Student: Which surface of the ferric uptake regulation protein does this minibinder cover?

The bacterial target: MVRTTKQRAAIAEALRRAARPLLPSEILSEAQQSVPNLNLATIYRNLNLLIEERLVASVHLPGQPARFEIAGHHHHHFHCRQCDKVFDIHACSSAISQLAPKGFAVDDHEVILYGRCPSCGPARQTRAARPRQARR

The starting binder: PRRLSVKIEIEIEDDDDDPDMIILKIRVRIAGKEYSLRVRVDPDDKDFDSIVIKAEDEAVEYVKRRLD

Predicted complex (target, then binder):
Amino acid sequence: MVRTTKQRAAIAEALRRAARPLLPSEILSEAQQSVPNLNLATIYRNLNLLIEERLVASVHLPGQPARFEIAGHHHHHFHCRQCDKVFDIHACSSAISQLAPKGFAVDDHEVILYGRCPSCGPARQTRAARPRQARR
Amino acid sequence: PRRLSVKIEIEIEDDDDDPDMIILKIRVRIAGKEYSLRVRVDPDDKDFDSIVIKAEDEAVEYVKRRLD
């Protein structure tokens, strides 16, 4: 049996450090810093194993390739239309269950945000010479 | 009980008239129906988690008034 402990650890660590869903190419770039000879085939193989073990979850947004993140609590996703990165949103309103009609229960819900992330926001500031209120 | 899923999509846009404000365009799909609403918020007082909670609460109130 091939021992893949270092490859697997590098992939898991890349996902932990990013703290957001990553494309396989992003995982490869990060993991190659510690295991230089990794390739995409090895990434996919390890991701499939990690998903089977429930250590990694796949993230599917409409019209987007799959991304992957460390499995965890229920959360939602933010998709930056500018840089195409996806981020986790950890808040969830308990009020959504109130939408169920009588005789029904909300079993599952999905919230997706689209917009521009903080890193992409500066483009607006160059357009108007007006300071954004940046204090906390 | 019969099981339902809810899908909420929130498009965050800048307010063209006030650069300190954003517009949340919210679509809710439940039981084969779709609802749309817009909410204007000040993002400097809120992180994304707070914005999500506000959008979901506003959407729930909006949809509840239209359910029977």

Tutor: It covers an exposed strand edge and a neighboring short helix. The binder's first strand pairs with that edge through backbone hydrogen bonds, while its helix lies against target residues including I89, S93 and L99. All structures and binding effects here are inferred by computation rather than measured. Each variant makes swaps in the best binder so far, called the template.

Student: With V60Y, does the binder become less sticky toward the target?

Tutor: Yes, it is predicted to be far less sticky. V60, on the binder's helix, nestles against target A95, I96 and L99. With tyrosine, no reliable binding arrangement emerges, suggesting that the ring is too large for this space.

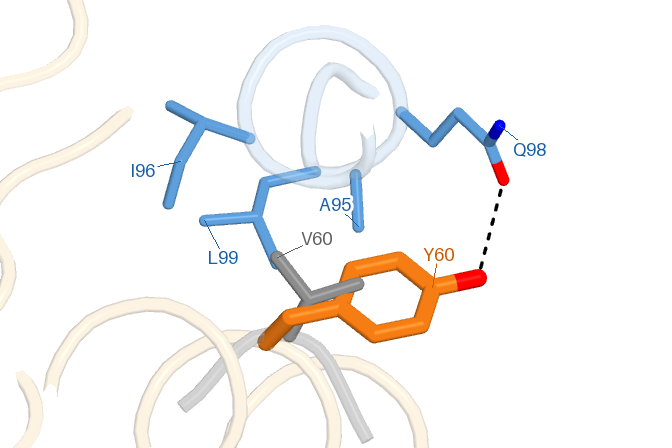
V60Y beside target A95, I96 and L99, with the old side chain gray, the new one orange and target residues blue. Throughout, dashed lines are the polar contacts of just the one model drawn; the text follows the consensus of the predictions, so the two can differ.

Student: Does the K64H variant lose affinity?

Tutor: No, predicted affinity is about preserved, and the template stays. The helix lysine hydrogen-bonds to target Q98. Histidine rests against that residue and bonds to its backbone, apparently an even trade.

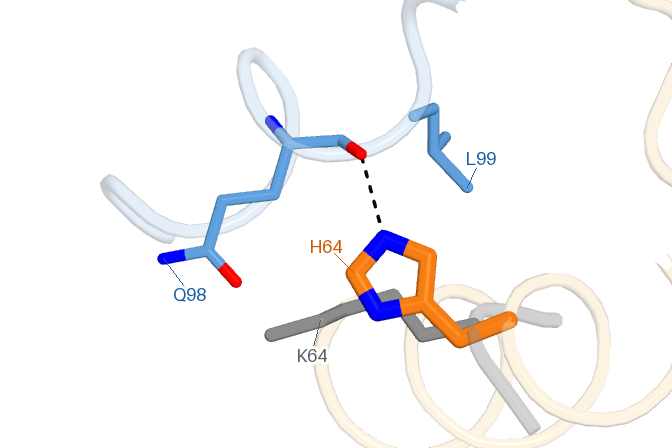
K64H near target Q98 and L99.

Student: Is R2W+S5H+E9R+F48I an upgrade?

Tutor: No, a predicted downgrade. On the binder's strand, W2 loses contact with target F104 and a backbone bond to G103, although R9 gains a salt bridge to target E110. Binder H5 still touches target D108, and I48 on the helix still meets target F78 and I89. The losses at position 2 may matter, but no swap is isolated.

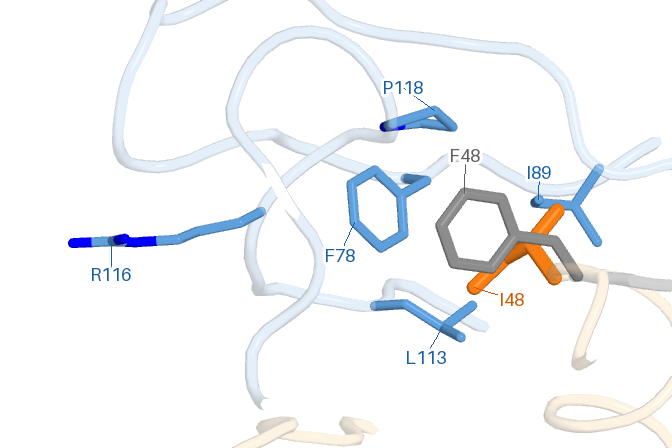
F48I with target F78, I89 and L113.

Student: Does V63W make the binder less sticky?

Tutor: No, it is modelled as about equally sticky, so valine stays. Both side chains reach target L99 from the binder's helix. Tryptophan adds a hydrogen bond to that residue's backbone, perhaps offset by the binder's strand losing contact with target I96 and P101.

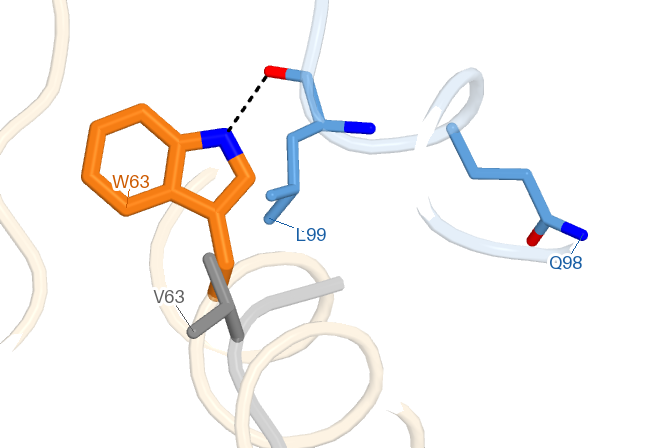
V63W beside target Q98 and L99.

Student: Does the S5L variant lose affinity?

Tutor: No, computed affinity is much the same, and the template is unchanged. Serine on the binder's strand touches target D108, while the longer leucine also reaches H109 and E110. A greasy side chain probably gains little from such polar neighbors.

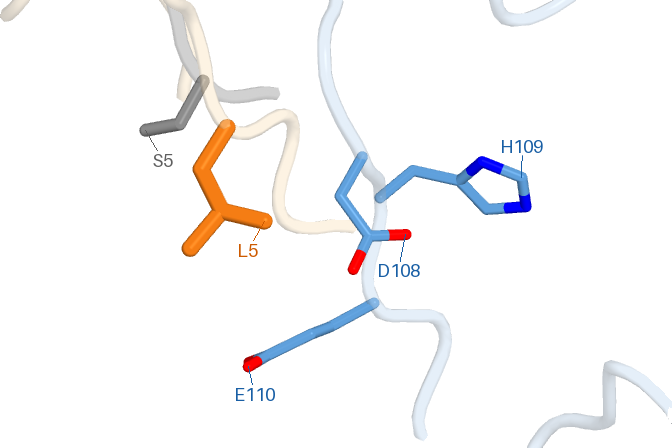
S5L alongside target D108, H109 and E110.

Student: Is I8K an upgrade?

Tutor: No, the prediction is a large downgrade. Binder I8 sits mid-strand, bonding to the target backbone at E110 and I112 while its side chain meets I96 and V111. Lysine leaves no dependable pose, plausibly because burying a charge among those hydrophobic residues is costly.

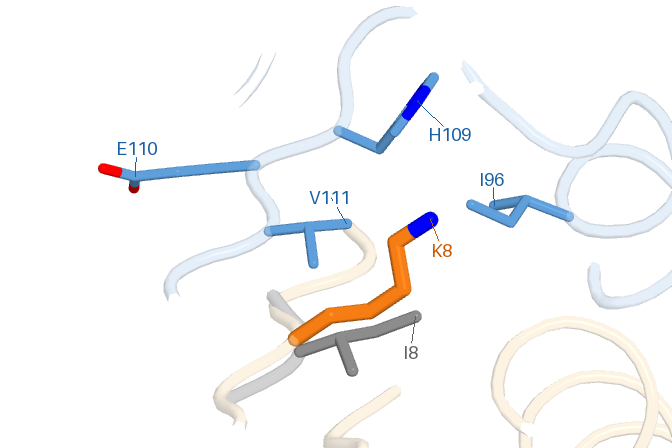
I8K overlaid on the template's pose, near target I96 and V111.

Student: With V6Y+E9I+F48E+V52W, is the binder less sticky?

Tutor: Yes, far less sticky by prediction, with no convincing placement. In the template, strand residue V6 touches target I96, L99 and V106, and E9 touches target Y114. Binder helix residues F48 and V52 share target I89. Added bulk or charge could disrupt this hydrophobic packing, but the effects cannot be separated.

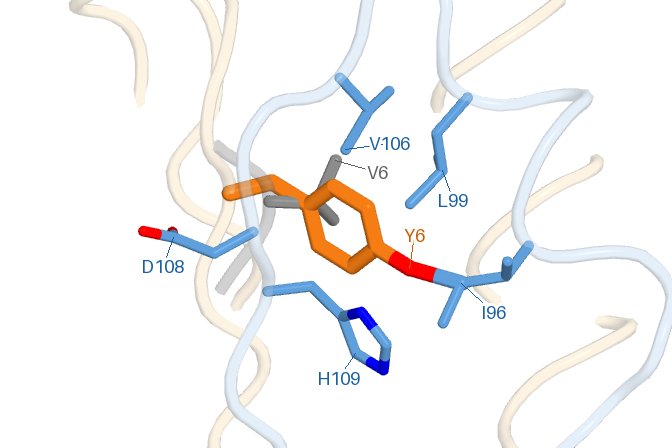
V6Y among target I96, L99 and V106.

Student: Does the D57N variant lose affinity?

Tutor: No, it gains predicted affinity and becomes the template. Aspartate and asparagine at this helix position both hydrogen-bond to target S93, so the contacts don't explain the gain. A neutral amide may simply be easier to shield from water than a charged group.

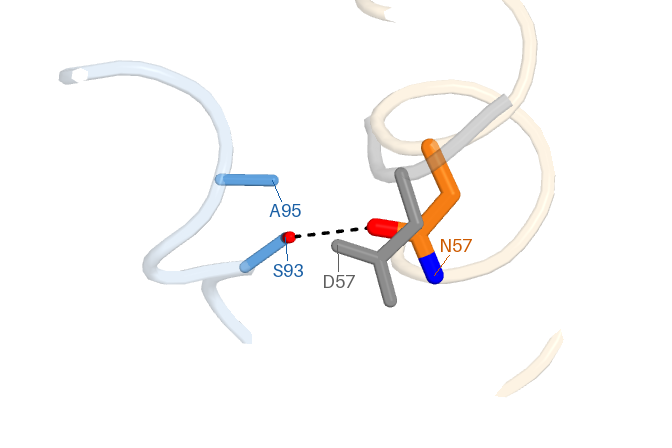
D57N near target S93 and A95.

Student: Is L4V+S5N+E56Q+L67R an upgrade?

Tutor: Yes, a computed upgrade, and all four swaps join the template. On the binder's helix, L67 only grazes target L99, whereas arginine bonds to the target backbone at Q98, L99 and A100 and leans on P101. Arginine suits the exposed carbonyls typical of a helix end. Binder Q56 keeps glutamate's bond to the target's S93 backbone and adds one at A91.

On the binder's strand, N5 turns a touch on target D108 into a hydrogen bond to its backbone, while V4 keeps target F104 but gives up P101. The new bonds plausibly help, though no single swap can claim the credit.

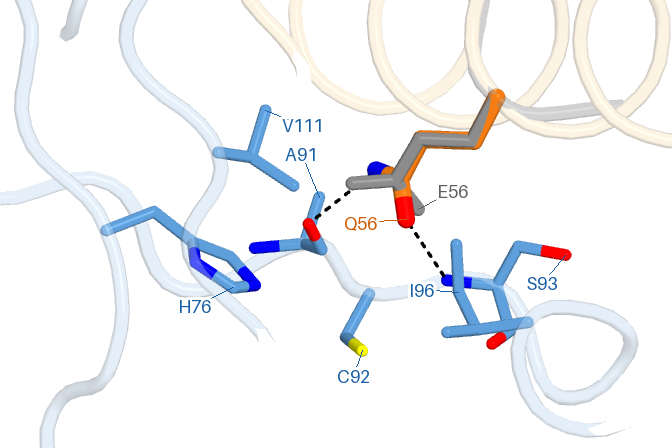
E56Q with target A91, C92, S93 and I96.

Student: Does E9F+E11R+K46I+I53V make the binder less sticky?

Tutor: Yes, it is expected to be far less sticky, and its pose shifts. Binder strand residue E11 forms a salt bridge with target R81, whereas arginine puts like charges together. On the binder's helix, V53 loses isoleucine's hold on target A91, C92 and S93. Either could outweigh the added reach of binder F9 to target P62 and I112. Binder loop position 46 makes no lasting contact either way.

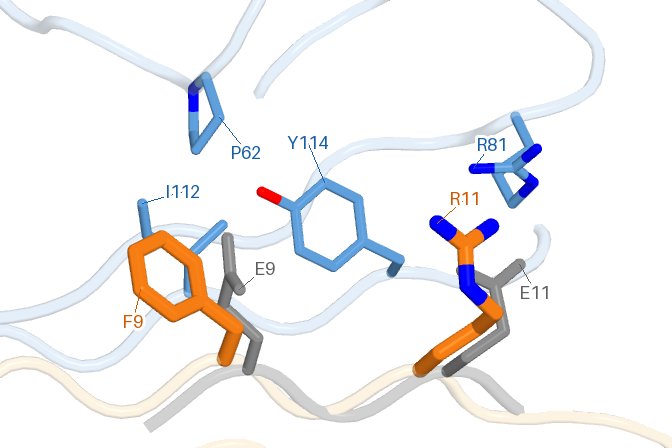
E9F+E11R near target P62, R81, I112 and Y114.

Student: Does the N5K+E9W+E11D+V63F variant lose affinity?

Tutor: Yes, predicted affinity drops. Binder K5 trades the bond to target D108 for a salt bridge with E110. The shorter D11 still pairs with target R81 but leaves Y114. Binder W9 adds target I112, and F63 keeps target L99. These mixed changes identify no clear cause.

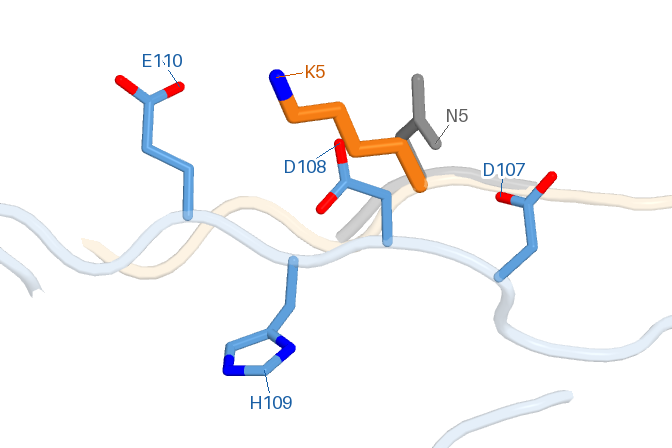
N5K beside target D108, H109 and E110.

Student: Is R67K an upgrade?

Tutor: No, a modelled downgrade. Lysine keeps the helix's bonds to the target backbone at Q98 and A100, but loses the bond to L99 and the contact with P101. Since the charge is unchanged, arginine's broad, flat tip and extra hydrogen-bond donors seem to matter.

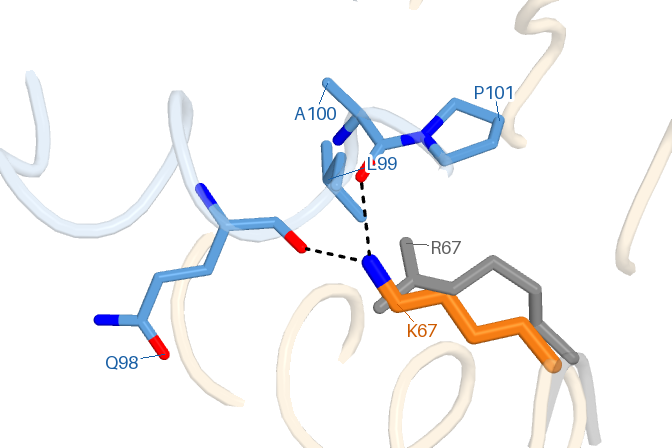
R67K with target Q98, L99, A100 and P101.

Student: With V4Q, does the binder become less sticky?

Tutor: Yes, much less sticky in the prediction. Binder V4 rests on target F104 while its backbone pairs with A105 and D107. Glutamine yields no trustworthy complex, suggesting that a longer, polar side chain fits this hydrophobic strand position poorly.

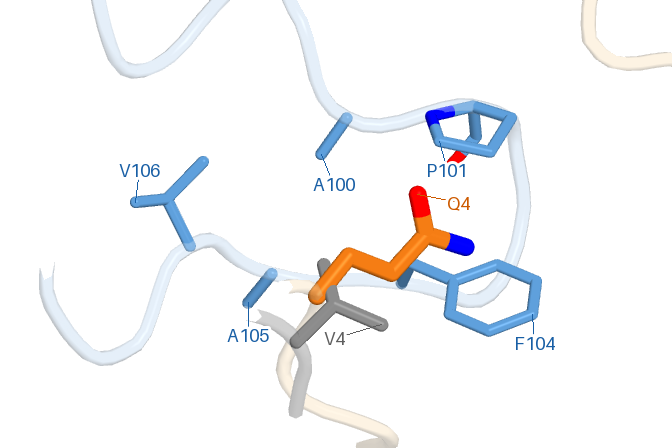
V4Q overlaid on the template's pose, near target P101, F104 and V106.

Student: Does the N5R+E11L+D47N+V63S variant lose affinity?

Tutor: Yes, computed affinity falls. Binder L11 still touches target R81 but cannot form the salt bridge, and the small S63 only brushes target L99. Those losses may outweigh the salt bridges from binder R5 to target D108 and E110, which replace asparagine's hydrogen bond. Binder loop position 47 has no stable contact before or after.

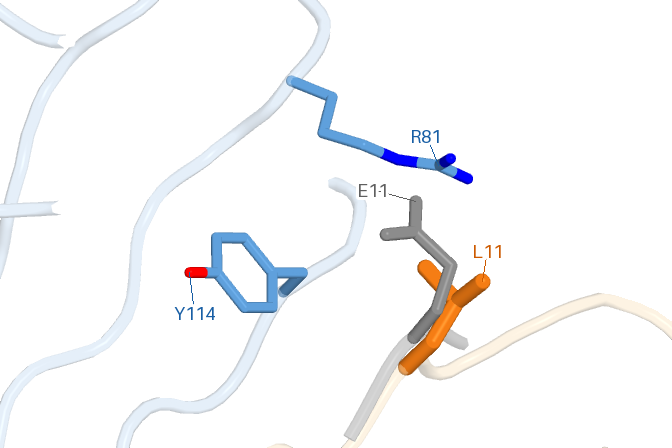
E11L beside target R81 and Y114.

Student: Is R3K+I10Y+I12Y+D49W an upgrade?

Tutor: No, a steep predicted downgrade, without a credible pose. On the template's strand, R3 forms a salt bridge with target D107, I10 lies against target L113, and both I10 and I12 bond to the target backbone. Binder helix residue D49 touches target A91. The new rings may crowd the interface, though the culprit is uncertain.

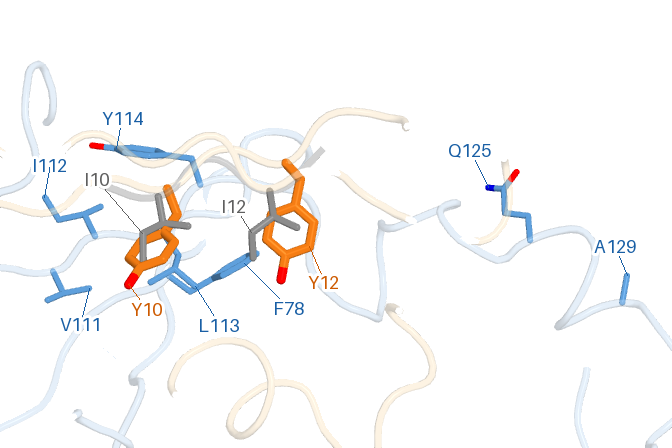
I10Y+I12Y near target F78, L113 and Y114.

Student: Does R3Y+I12F+I51W+V52N leave the binder less sticky?

Tutor: Yes, less sticky as modelled. Binder Y3 forfeits the salt bridge to target D107. On the binder's helix, W51 loses target A128, and the polar N52 loses target I89 while bonding to the backbone of A91. Binder F12 keeps its backbone pairing and adds target L113, apparently too little compensation.

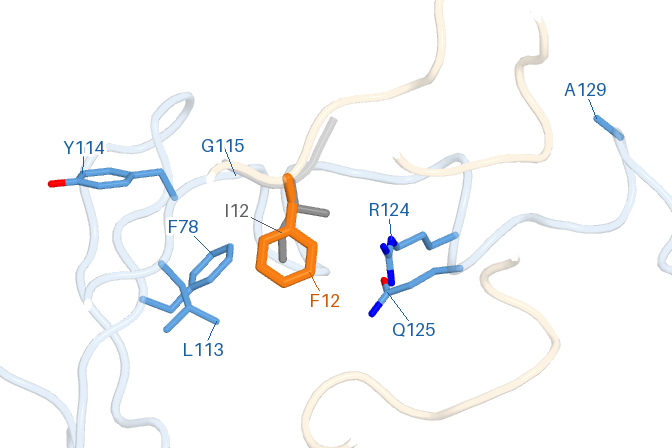
I12F with target L113, Y114 and G115.

Student: Does the V4D+K7E+I10K+Q56K variant lose affinity?

Tutor: Yes, predicted affinity falls sharply, and no reliable pose remains. Template residues V4, I10 and Q56 meet target F104, L113 and V111 respectively, so the swaps plausibly force charges against hydrophobic surface. Binder K7 only skims the target, but its role cannot be separated from the others.

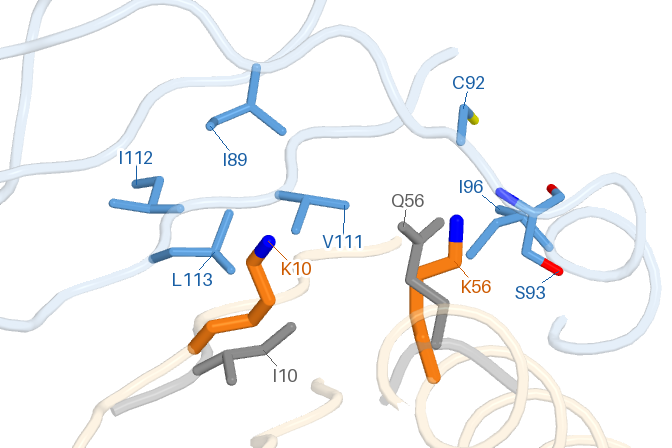
Q56K+I10K overlaid on the template's pose, near target S93, V111 and L113.

Student: Is N5Q an upgrade?

Tutor: No, more of a predicted sidegrade, so asparagine stays. The longer glutamine touches target D108 without bonding to its backbone. That suggests this particular hydrogen bond from the binder's strand is dispensable.

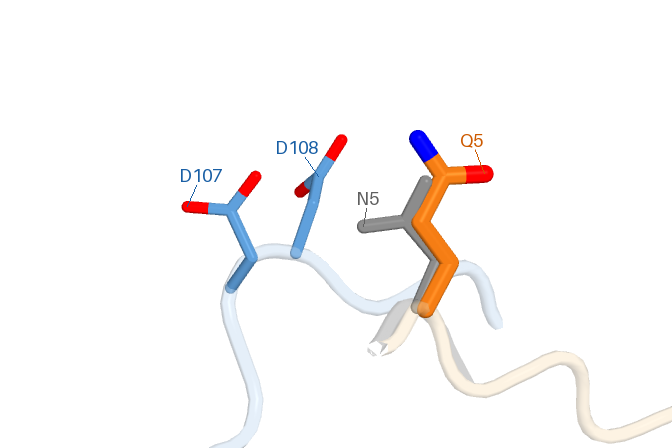
N5Q beside target D107 and D108.

Student: Which design comes out best?

Tutor: The one carrying L4V+S5N+E56Q+D57N+L67R. It is predicted to bind far better than the start, with a confidently modelled interface.

Its sequence: PRRVNVKIEIEIEDDDDDPDMIILKIRVRIAGKEYSLRVRVDPDDKDFDSIVIKAQNEAVEYVKRRRD

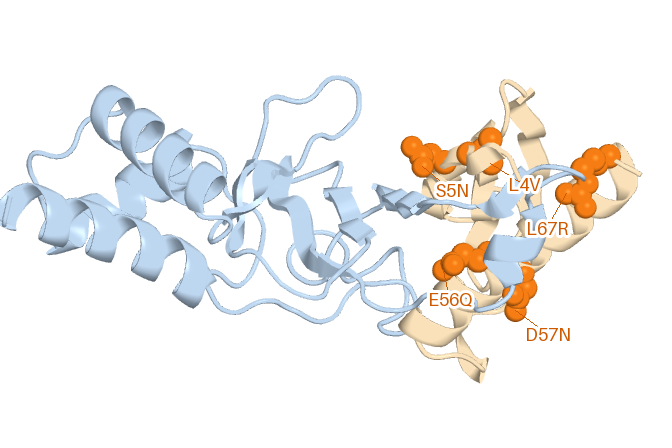
The whole final complex, with the target pale blue, the binder pale orange and side chains that differ from the start as orange spheres.

Student: What does this target want from a binder?

Tutor: The predictions favor a strand paired along the target's edge from G103 to Y114, with compact hydrophobic side chains at binder positions 4, 6, 8 and 10. They also favor keeping binder R3 opposite target D107 and binder E11 opposite target R81, although that evidence comes from combined swaps.

On the binder's helix, they favor hydrophobic packing at 48, 52 and 53, also judged from combined swaps, and a small valine at 60. Neutral amides suit 56 and 57, with only 57 tested alone, and arginine at 67 suits the backbone at the end of the target's helix.

Binder positions 5, 63 and 64 tolerate some variety, but extra contacts there bring no clear gain. The things to avoid appear to be polar or charged groups in the hydrophobic core, large rings in its tight spaces, and a positive charge facing target R81.